Sequence changes in an antibody Fv modelled against a Mesotoga GrpB family protein

Target, a GrpB family protein from Mesotoga: MRGKPVIVEEYSTAWPRLFKEEAERISASLNELQKTIEHIGSTAVPGLQAKPVIDIMIGVSSLEQADSCVPSIERTGYLYSPEHEDSMPERRYFERSGSEIYYHVHMVVFGSKFWKEHIFFRNYLR

Starting heavy (HC) and light (LC) variable domains, each numbered sequentially: VH: EVQLQESGTELVKPGASVKISCKASGYTFTYHNMHWVKQRPEQGLEWIGYINPSSGSTKYNEKFKVKATLTADQSSSTAYMQLNSLTSEDSAVYFCKRQIISSLEPDYWGQGTTLTVSS VL: DIELTQSPSSLSASLGGKVTITCKASQDIYDVLGWYQHKPGKGPRLLIHYASELQPGIPSRFRGSGSGRDYSFSISNLEGGDIATYYCLQFFDLFTFGGGTKLEIK

Backbone model:
């Protein structure tokens, strides 16, 4: 997998639906959290060609809250990847492979740089 | 189409209890928290609390912690709010509201239930 | 326990004019704030999400701005249909409505 060309595909009208279904699955596992789950990245922009990756951003009030959610996210089939925290300590990162699409979860604090940039660019490009 | 259908107008006596319902359709009931909001002309909108229909877990505005009890029935896709020890201060319109998970989805409210507490 | 102080509680303006409503939070809420319009006999309507993001179908003459604790909402080119009570709502930690602003058009 590493070193293969990354294939950009035409926009798929299935991408918003796949996000919604996945966000609802994740939301059901997060009992105590106020559930703010956003579709971000290129697949969140109608009509934009993109790699088939559904980027999901979960807003939390603190990193301590994010850490407490790790077991819940893993129970939905995600792999927690803590090694990325060396370069990005403000984020908790997870990934899961679907049948023909990848899912990335980014758990970050509301109002953080990551949060603001990704919401802003998605809405700007829409 | 997402719909939230509340129970009808209630006229009740002081000291009684009432149970208001909010039947959800057009989405998976357990995937969204359900909120309740009180509306009075002079006091505006007040958030009462929410329930997670999947787990039954609740959070309340401290002001309503004793007054209100939130429950949900997954089999009927219905959220409930019980109000106890009614007084004239409880006369209001009560809305249920589905929690927005993503800013990309619409905001959905019930039509409101008017409660009148009179002697 | 996040408090929202909304000002003014009421205001009156002319057709075609502009009004500004403010909402101050007791702590930083990181733009996690919405603006609602409420008319008698109808459910509240979300106009602006995340402090500044217009909901679909809402005209650009409605505008939200601010950050941290201090948020503003404005309506330009006022129309008779804008007669309503307006509320801010924080949803950063639990939920709190501002006290509301009744808008009248002369």
């Amino acid at each position: 997998m590493r070193g293969k060309p990354v294939i950009v595909e035409e926009y798929s009208t299935a991408w918003p639906r796949l996000f919604k279904e996945e966000a609802e699955r994740i939301s059901a596992s997060l009992n105590e959290l106020q559930k703010t789950i956003e579709h971000i990245g290129s697949t969140a922009v109608p009509g934009l060609q993109a790699k088939p990756v559904i980027d999901i951003m979960i807003g939390v009030s603190s990193l301590e809250q994010a850490d407490s959610c790790v077991p819940s996210i893993e129970r939905t089939g995600y792999l927690y990847s803590p090694e990325h925290e060396d370069s990005m300590p403000e984020r908790r990162y997870f990934e899961r492979s679907g049948s023909e699409i990848y899912y990335h979860v980014h758990m970050v604090v509301f109002g953080s740089k990551f949060w603001k940039e990704h919401i802003f660019f998605r809405n700007y490009l829409r | 189409e997402v719909q939230l259908q509340e129970s009808g107008t209630e006229l009740v006596k002081p000291g009684a209890s009432v149970k208001i319902s909010c039947k959800a359709s057009g989405y998976t009931f357990t995937y969204h928290n359900m909120h309740w909001v009180k509306q009075r002309p002079e006091q505006g909108l007040e958030w009462i609390g929410y329930i997670n229909p999947s787990s039954g877990s609740t959070k309340y505005n401290e002001k309503f912690k004793v007054k209100a009890t939130l429950t949900a029935d997954q089999s009927s896709s219905t959220a409930y709010m019980q109000l106890n020890s009614l007084t004239s201060e409880d006369s209001a319109v009560y809305f249920c509201k589905r929690q927005i998970i993503s800013s990309l989805e619409p905001d959905y409210w019930g039509q409101g239930t008017t409660l009148t507490v009179s002697s | 326990d996040i408090e929202l102080t909304q000002s003014p509680s009421s205001l009156s303006a002319s057709l075609g004019g502009k009004v500004t409503i403010t909402c101050k939070a007791s702590q930083d809420i990181y733009d996690v704030l919405g603006w609602y319009q409420h008319k008698p006999g109808k459910g509240p309507r979300l106009l602006i999400h995340y402090a500044s993001e217009l909901q679909p179908g809402i005209p650009s003459r409605f505008r939200g701005s601010g950050s941290g604790r201090d948020y503003s909402f404005s309506i330009s080119n006022l129309e008779g249909g804008d007669i309503a009570t307006y509320y801010c709502l924080q949803f950063f930690d639990l939920f709190t409505f501002g006290g509301g602003t009744k808008l009248e058009i002369k």

All structures and outcomes here are computed predictions, not laboratory measurements.

Variant 1. Alanine goes in place of LC Tyr50, which packs against target Thr36, Glu38, Trp115 and Ile119 and hydrogen-bonds to Glu38. Taken on its own, this change appears to strongly disfavor predicted binding. Ala50 makes no consistent contact, probably because a methyl group can neither cover this partly hydrophobic patch nor donate a hydrogen bond. The starting design remains the parent sequence.

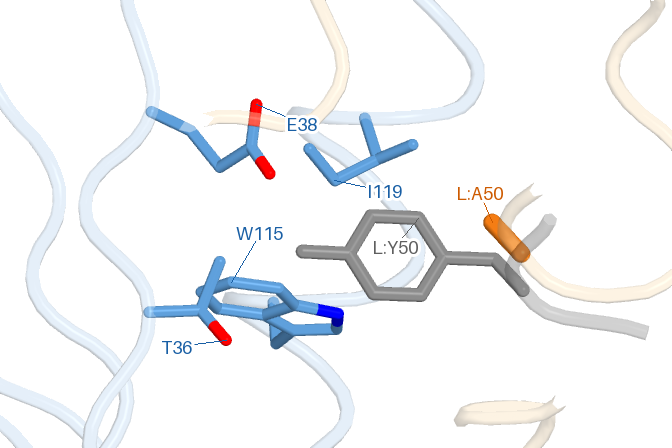
Alanine in place of LC Tyr50 near target Thr36, Glu38, Trp115 and Ile119, with the old side chain gray, the new one orange and target residues blue. Only one of the repeated predictions is pictured each time, with dashes for its possible hydrogen bonds; the discussion ignores those that don't recur across predictions.

Variant 2. Threonine replaces HC Ser57, which grazes target Glu32, and phenylalanine replaces HC Leu104, which rests on target Arg122 and Arg126. Predicted affinity decreases relative to the parent sequence, and both changes are dropped. Thr57 packs on Glu32, while Phe104 lies against target Phe19, Lys20 and Ala23 instead of the arginines. HC Ser102 and Ser103 lose hydrogen bonds to target Glu38 and Arg122, respectively, so the ring may disturb its loop, although neither change is isolated.

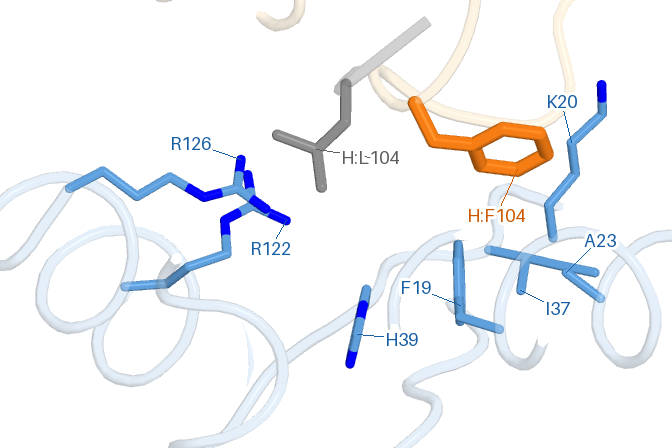
Phenylalanine in place of HC Leu104, with target Phe19, Lys20, Ala23, Arg122 and Arg126.

Variant 3. Leucine goes in place of HC Asn33, which hydrogen-bonds to target Lys35. Computed binding is essentially unaltered, and the parent sequence is kept. Leu33 only brushes target Gln34, with which LC Phe91 and Phe95 lose contact, while LC Tyr50 gains a hydrogen bond to target Thr36. The neutral bond to Lys35 seems dispensable.

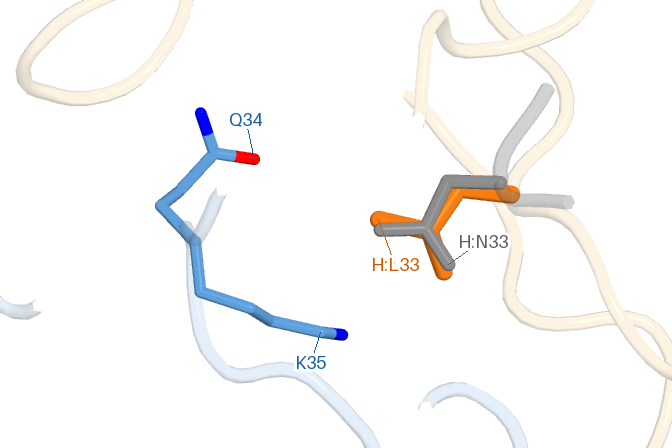
Leucine in place of HC Asn33, beside target Gln34 and Lys35.

Variant 4. Aspartate replaces HC Ser55, valine HC Ile101, and lysine LC Asp31. Ser55 and Asp31 lie at the fringes of target Asn31 and Lys116, respectively, while Ile101 packs on target Ile37 and pairs with it backbone to backbone. With these changes, the modelled hold on the target loosens sharply, and none is kept. No reliable binding geometry emerges. Reduced packing by valine or repulsion between the lysines could contribute, but the effects cannot be separated.

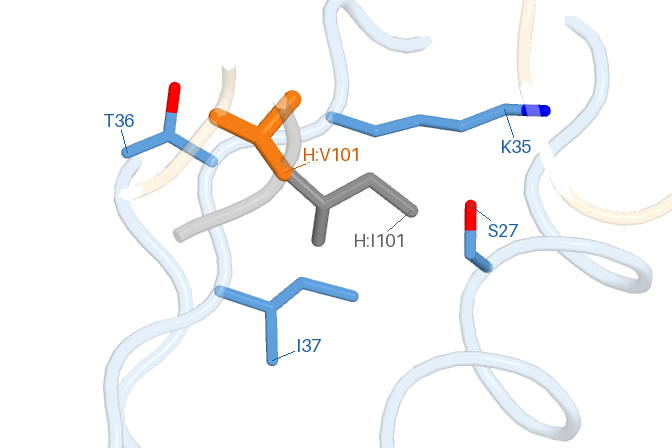
Valine in place of HC Ile101, laid onto the parent pose near target Ser27, Lys35, Thr36 and Ile37.

Variant 5. Alanine replaces HC Ile101, the partner of target Ile37, and arginine replaces LC Tyr50, which covers the patch around target Trp115. Following these changes, predicted binding is greatly reduced, and the parent sequence stands. The complex is too uncertain to assign contacts. Losing the tyrosine ring may be enough, as variant 1 suggests, though the shorter residue at 101 could also matter.

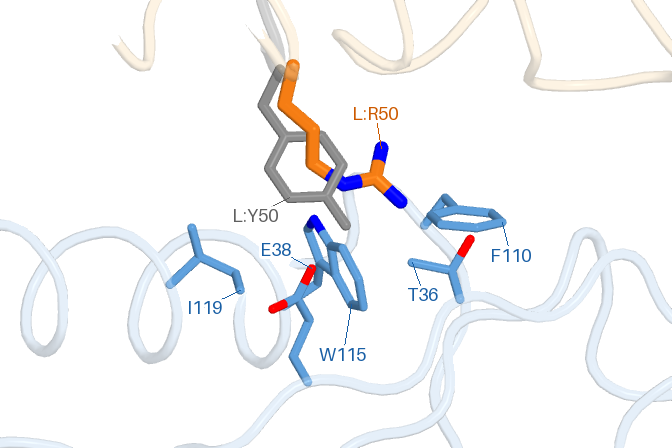
Arginine in place of LC Tyr50, laid onto the parent pose near target Thr36, Glu38, Trp115 and Ile119.

Variant 6. Asparagine replaces HC Ser57, at the edge of target Glu32, and glutamate replaces HC Ser102, which packs on target Phe19 and hydrogen-bonds to Glu38. In predicted binding, the variant is severely impaired, and it is set aside. It yields no dependable pose, so contacts cannot explain the result. A carboxylate near Glu38 may be hard to accommodate in this parent sequence.

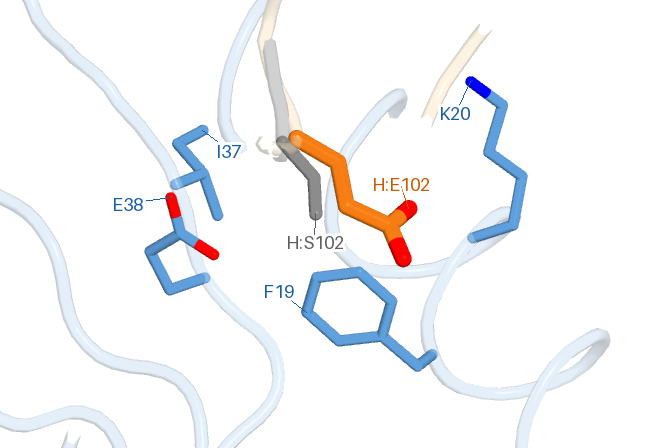
Glutamate in place of HC Ser102, with target Phe19, Lys20, Ile37 and Glu38.

Variant 7. Asparagine alone goes in place of HC Ser57, which makes marginal contact with target Glu32. Taken on its own, the change appears binding-neutral in the prediction and is not adopted. Asn57 packs on Glu32 and hydrogen-bonds to it, but HC Tyr31 loses its backbone bond to target Ser27. The loss in variant 6 therefore probably involves Glu102, alone or in that pairing.

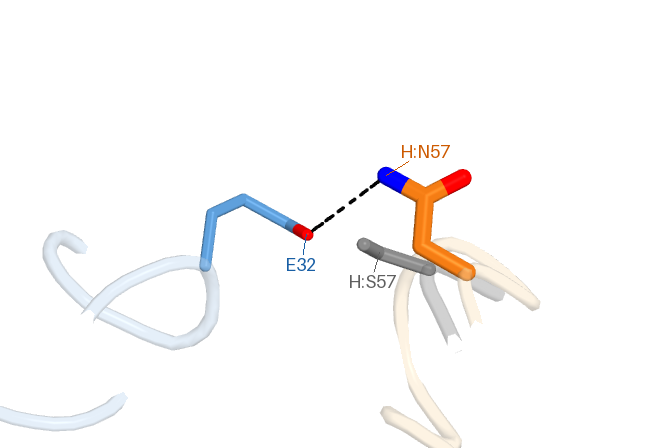
Asparagine in place of HC Ser57, beside target Glu32.

Variant 8. Leucine replaces HC Ser57, asparagine HC Ile101, and glycine LC Phe95. The original residues skim target Glu32, pack on Ile37 and pack on Gln34, respectively. Predicted affinity falls far below that of the parent sequence, which is retained. The binder cannot be placed with confidence. Removing two hydrophobic contact residues is a plausible cause, but no single change can be blamed.

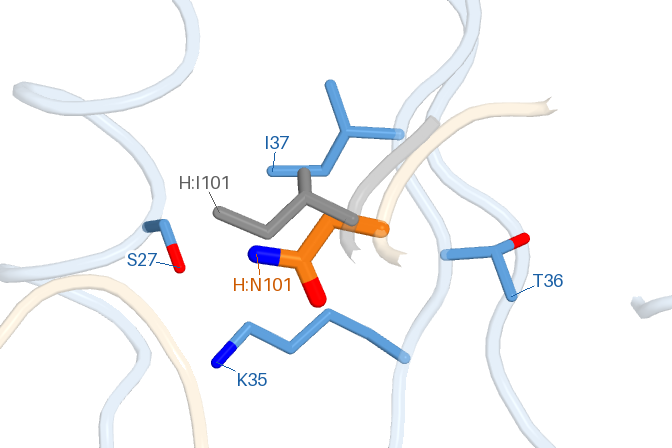
Asparagine in place of HC Ile101, with target Ser27, Lys35, Thr36 and Ile37.

Variant 9. Tyrosine replaces HC His32, which scarcely reaches target Lys20 and Glu24, and aspartate replaces HC Asn33, the hydrogen-bond partner of target Lys35. Computed binding is tighter, and this becomes the parent sequence. Tyr32 hydrogen-bonds to Lys20 and Glu24 and packs on the latter. Asp33 forms a salt bridge with Lys35, against which HC Gln99 now also packs. The longer reach of tyrosine and the complementary charge of aspartate may both help.

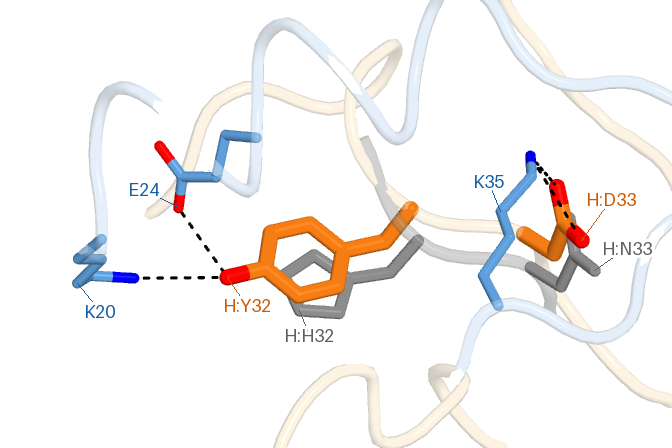
Tyrosine and aspartate in place of HC His32 and Asn33, with target Lys20, Glu24 and Lys35.

Variant 10. Glutamate goes in place of HC Ile101, which now packs on target Ser27 and Ile37 and retains its backbone bond to Ile37. With this change, the predicted hold on the target loosens drastically, so isoleucine stays. No credible pose is obtained. Burying a charge against Ile37 is likely to be costly.

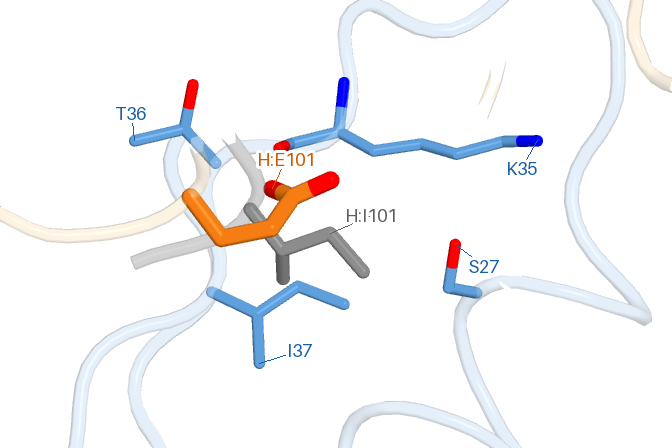
Glutamate in place of HC Ile101, laid onto the parent pose near target Ser27, Lys35, Thr36 and Ile37.

Variant 11. Leucine goes in place of HC Ile101, in the same site between target Ser27 and Ile37. Following this change, predicted binding is enhanced, and leucine is carried forward. Leu101 preserves the backbone bond and existing packing and also reaches target Lys35. With the same size but a branch farther from the backbone, it probably fits the site better.

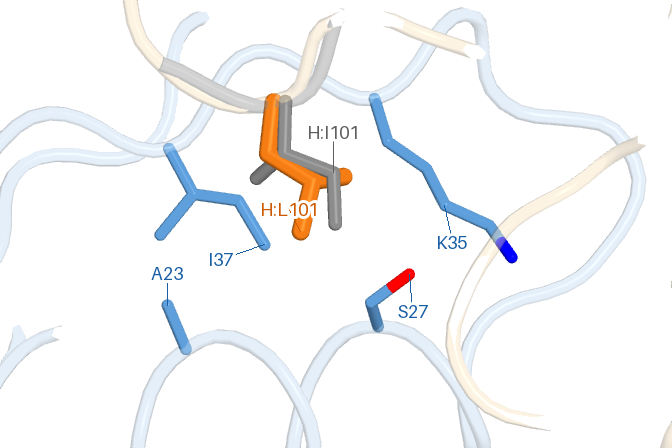
Leucine in place of HC Ile101, with target Ala23, Ser27, Lys35 and Ile37.

Variant 12. Threonine replaces HC Ile100, glutamate HC Ser102, and glycine HC Leu104. Ile100 grazes target Lys35, Ser102 hydrogen-bonds to target Glu38, and Leu104 packs on target Arg122 and Arg126. In predicted binding, the variant is improved, and all three changes enter the parent sequence. Thr100 remains peripheral and Gly104 makes no stable contact. Glu102 forms a salt bridge with target Arg122, hydrogen-bonds to the His39 backbone, and packs on Phe19 and Glu38 despite the latter's like charge. The contrast with variant 6 suggests that glutamate depends on its surroundings, perhaps on flexibility from Gly104, but no change is isolated.

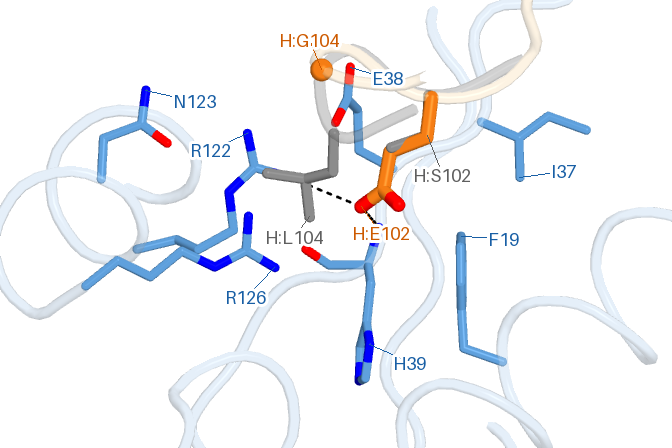
Glutamate and glycine in place of HC Ser102 and Leu104, with target Phe19, Glu38, His39, Arg122 and Arg126.

Variant 13. Arginine replaces HC Tyr31, which packs on target Glu24 and bonds through its backbone to Ser27, and glutamate replaces HC Asp33, the salt-bridge partner of target Lys35. Taken together, the changes appear to strongly disfavor predicted binding and are discarded. The binder shifts, neither new residue holds a contact, and HC Tyr32, Tyr50 and Asn52 lose interactions. Both charges look suitable for nearby target residues, so side-chain shape or length may matter more.

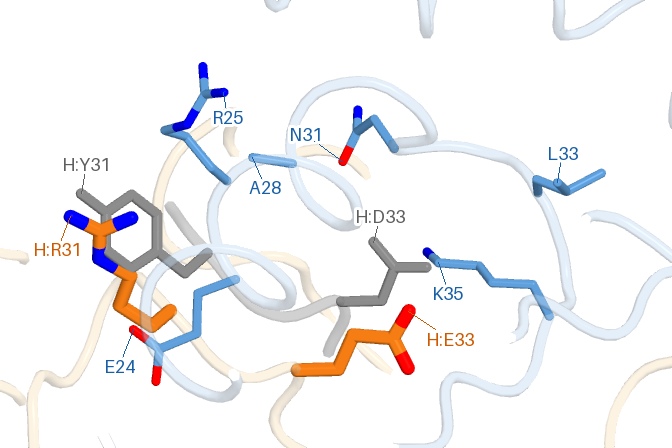
Arginine and glutamate in place of HC Tyr31 and Asp33, with target Glu24, Arg25, Ala28 and Lys35.

Variant 14. Leucine replaces HC Tyr31, arginine HC Ser55, and tyrosine HC Leu101. In the parent sequence, Tyr31 and Leu101 both contact target Glu24 and Ser27, Leu101 pairs with the Ile37 backbone, and Ser55 hydrogen-bonds to target Asn31. Predicted affinity decreases steeply, and the changes are not kept. The modelled geometry is unreliable. Crowding at 55 or 101 and loss of the ring at 31 are all possible causes.

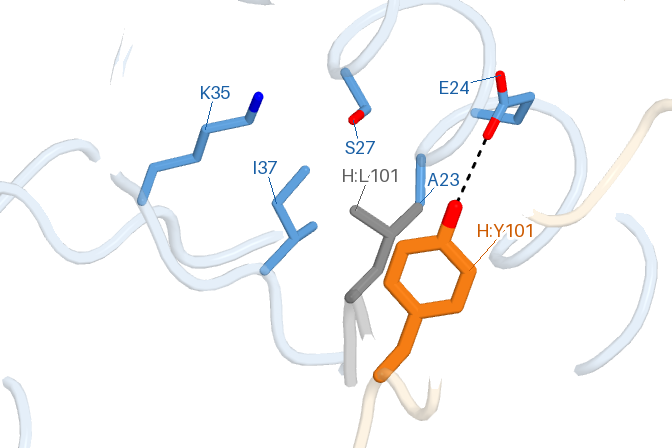
Tyrosine in place of HC Leu101, with target Ala23, Glu24, Ser27, Lys35 and Ile37.

Variant 12 is the best design overall, with a confidently modelled interface and far better predicted binding than the start. Its changes are HC Tyr32, Asp33, Thr100, Leu101, Glu102 and Gly104.

Final sequence: VH: EVQLQESGTELVKPGASVKISCKASGYTFTYYDMHWVKQRPEQGLEWIGYINPSSGSTKYNEKFKVKATLTADQSSSTAYMQLNSLTSEDSAVYFCKRQTLESGEPDYWGQGTTLTVSS VL: DIELTQSPSSLSASLGGKVTITCKASQDIYDVLGWYQHKPGKGPRLLIHYASELQPGIPSRFRGSGSGRDYSFSISNLEGGDIATYYCLQFFDLFTFGGGTKLEIK

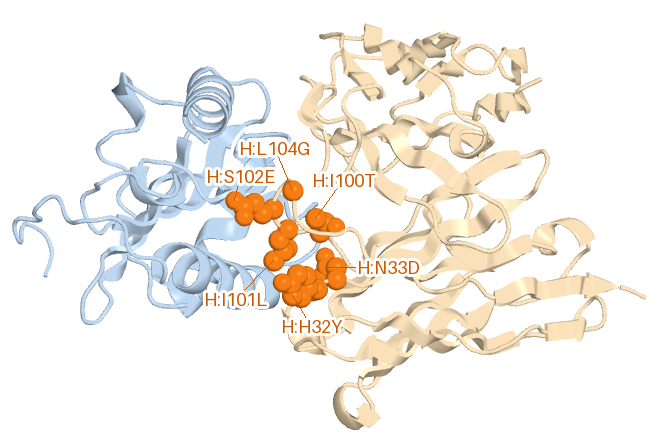
The final complex, with the target pale blue, the binder pale orange and side chains that differ from the start as orange spheres.

The predictions favor a binder anchored on the target strand around Ile37 and Glu38. The clearest preferences are leucine at HC 101, paired with the Ile37 backbone, and tyrosine at LC 50, covering Thr36 and Trp115 while bonding to Glu38. Favored as groups are tyrosines at HC 31 and 32 against target Glu24 with aspartate at HC 33 for Lys35, and glutamate at HC 102 for Arg122 alongside Thr100 and Gly104. HC Ser103 at target Glu38 and Arg122, and LC Tyr30, Val32 and Phe92 around target Phe110, also contribute contacts but are not varied.

The predictions disfavor truncating LC Tyr50 or placing glutamate at HC 101. Smaller, polar or aromatic residues at HC 101 and replacements of HC Tyr31 also fare poorly, though only in combinations. HC Glu102 should not be assumed to transfer without its accompanying changes, and extra contacts from HC 57 bring no evident predicted gain.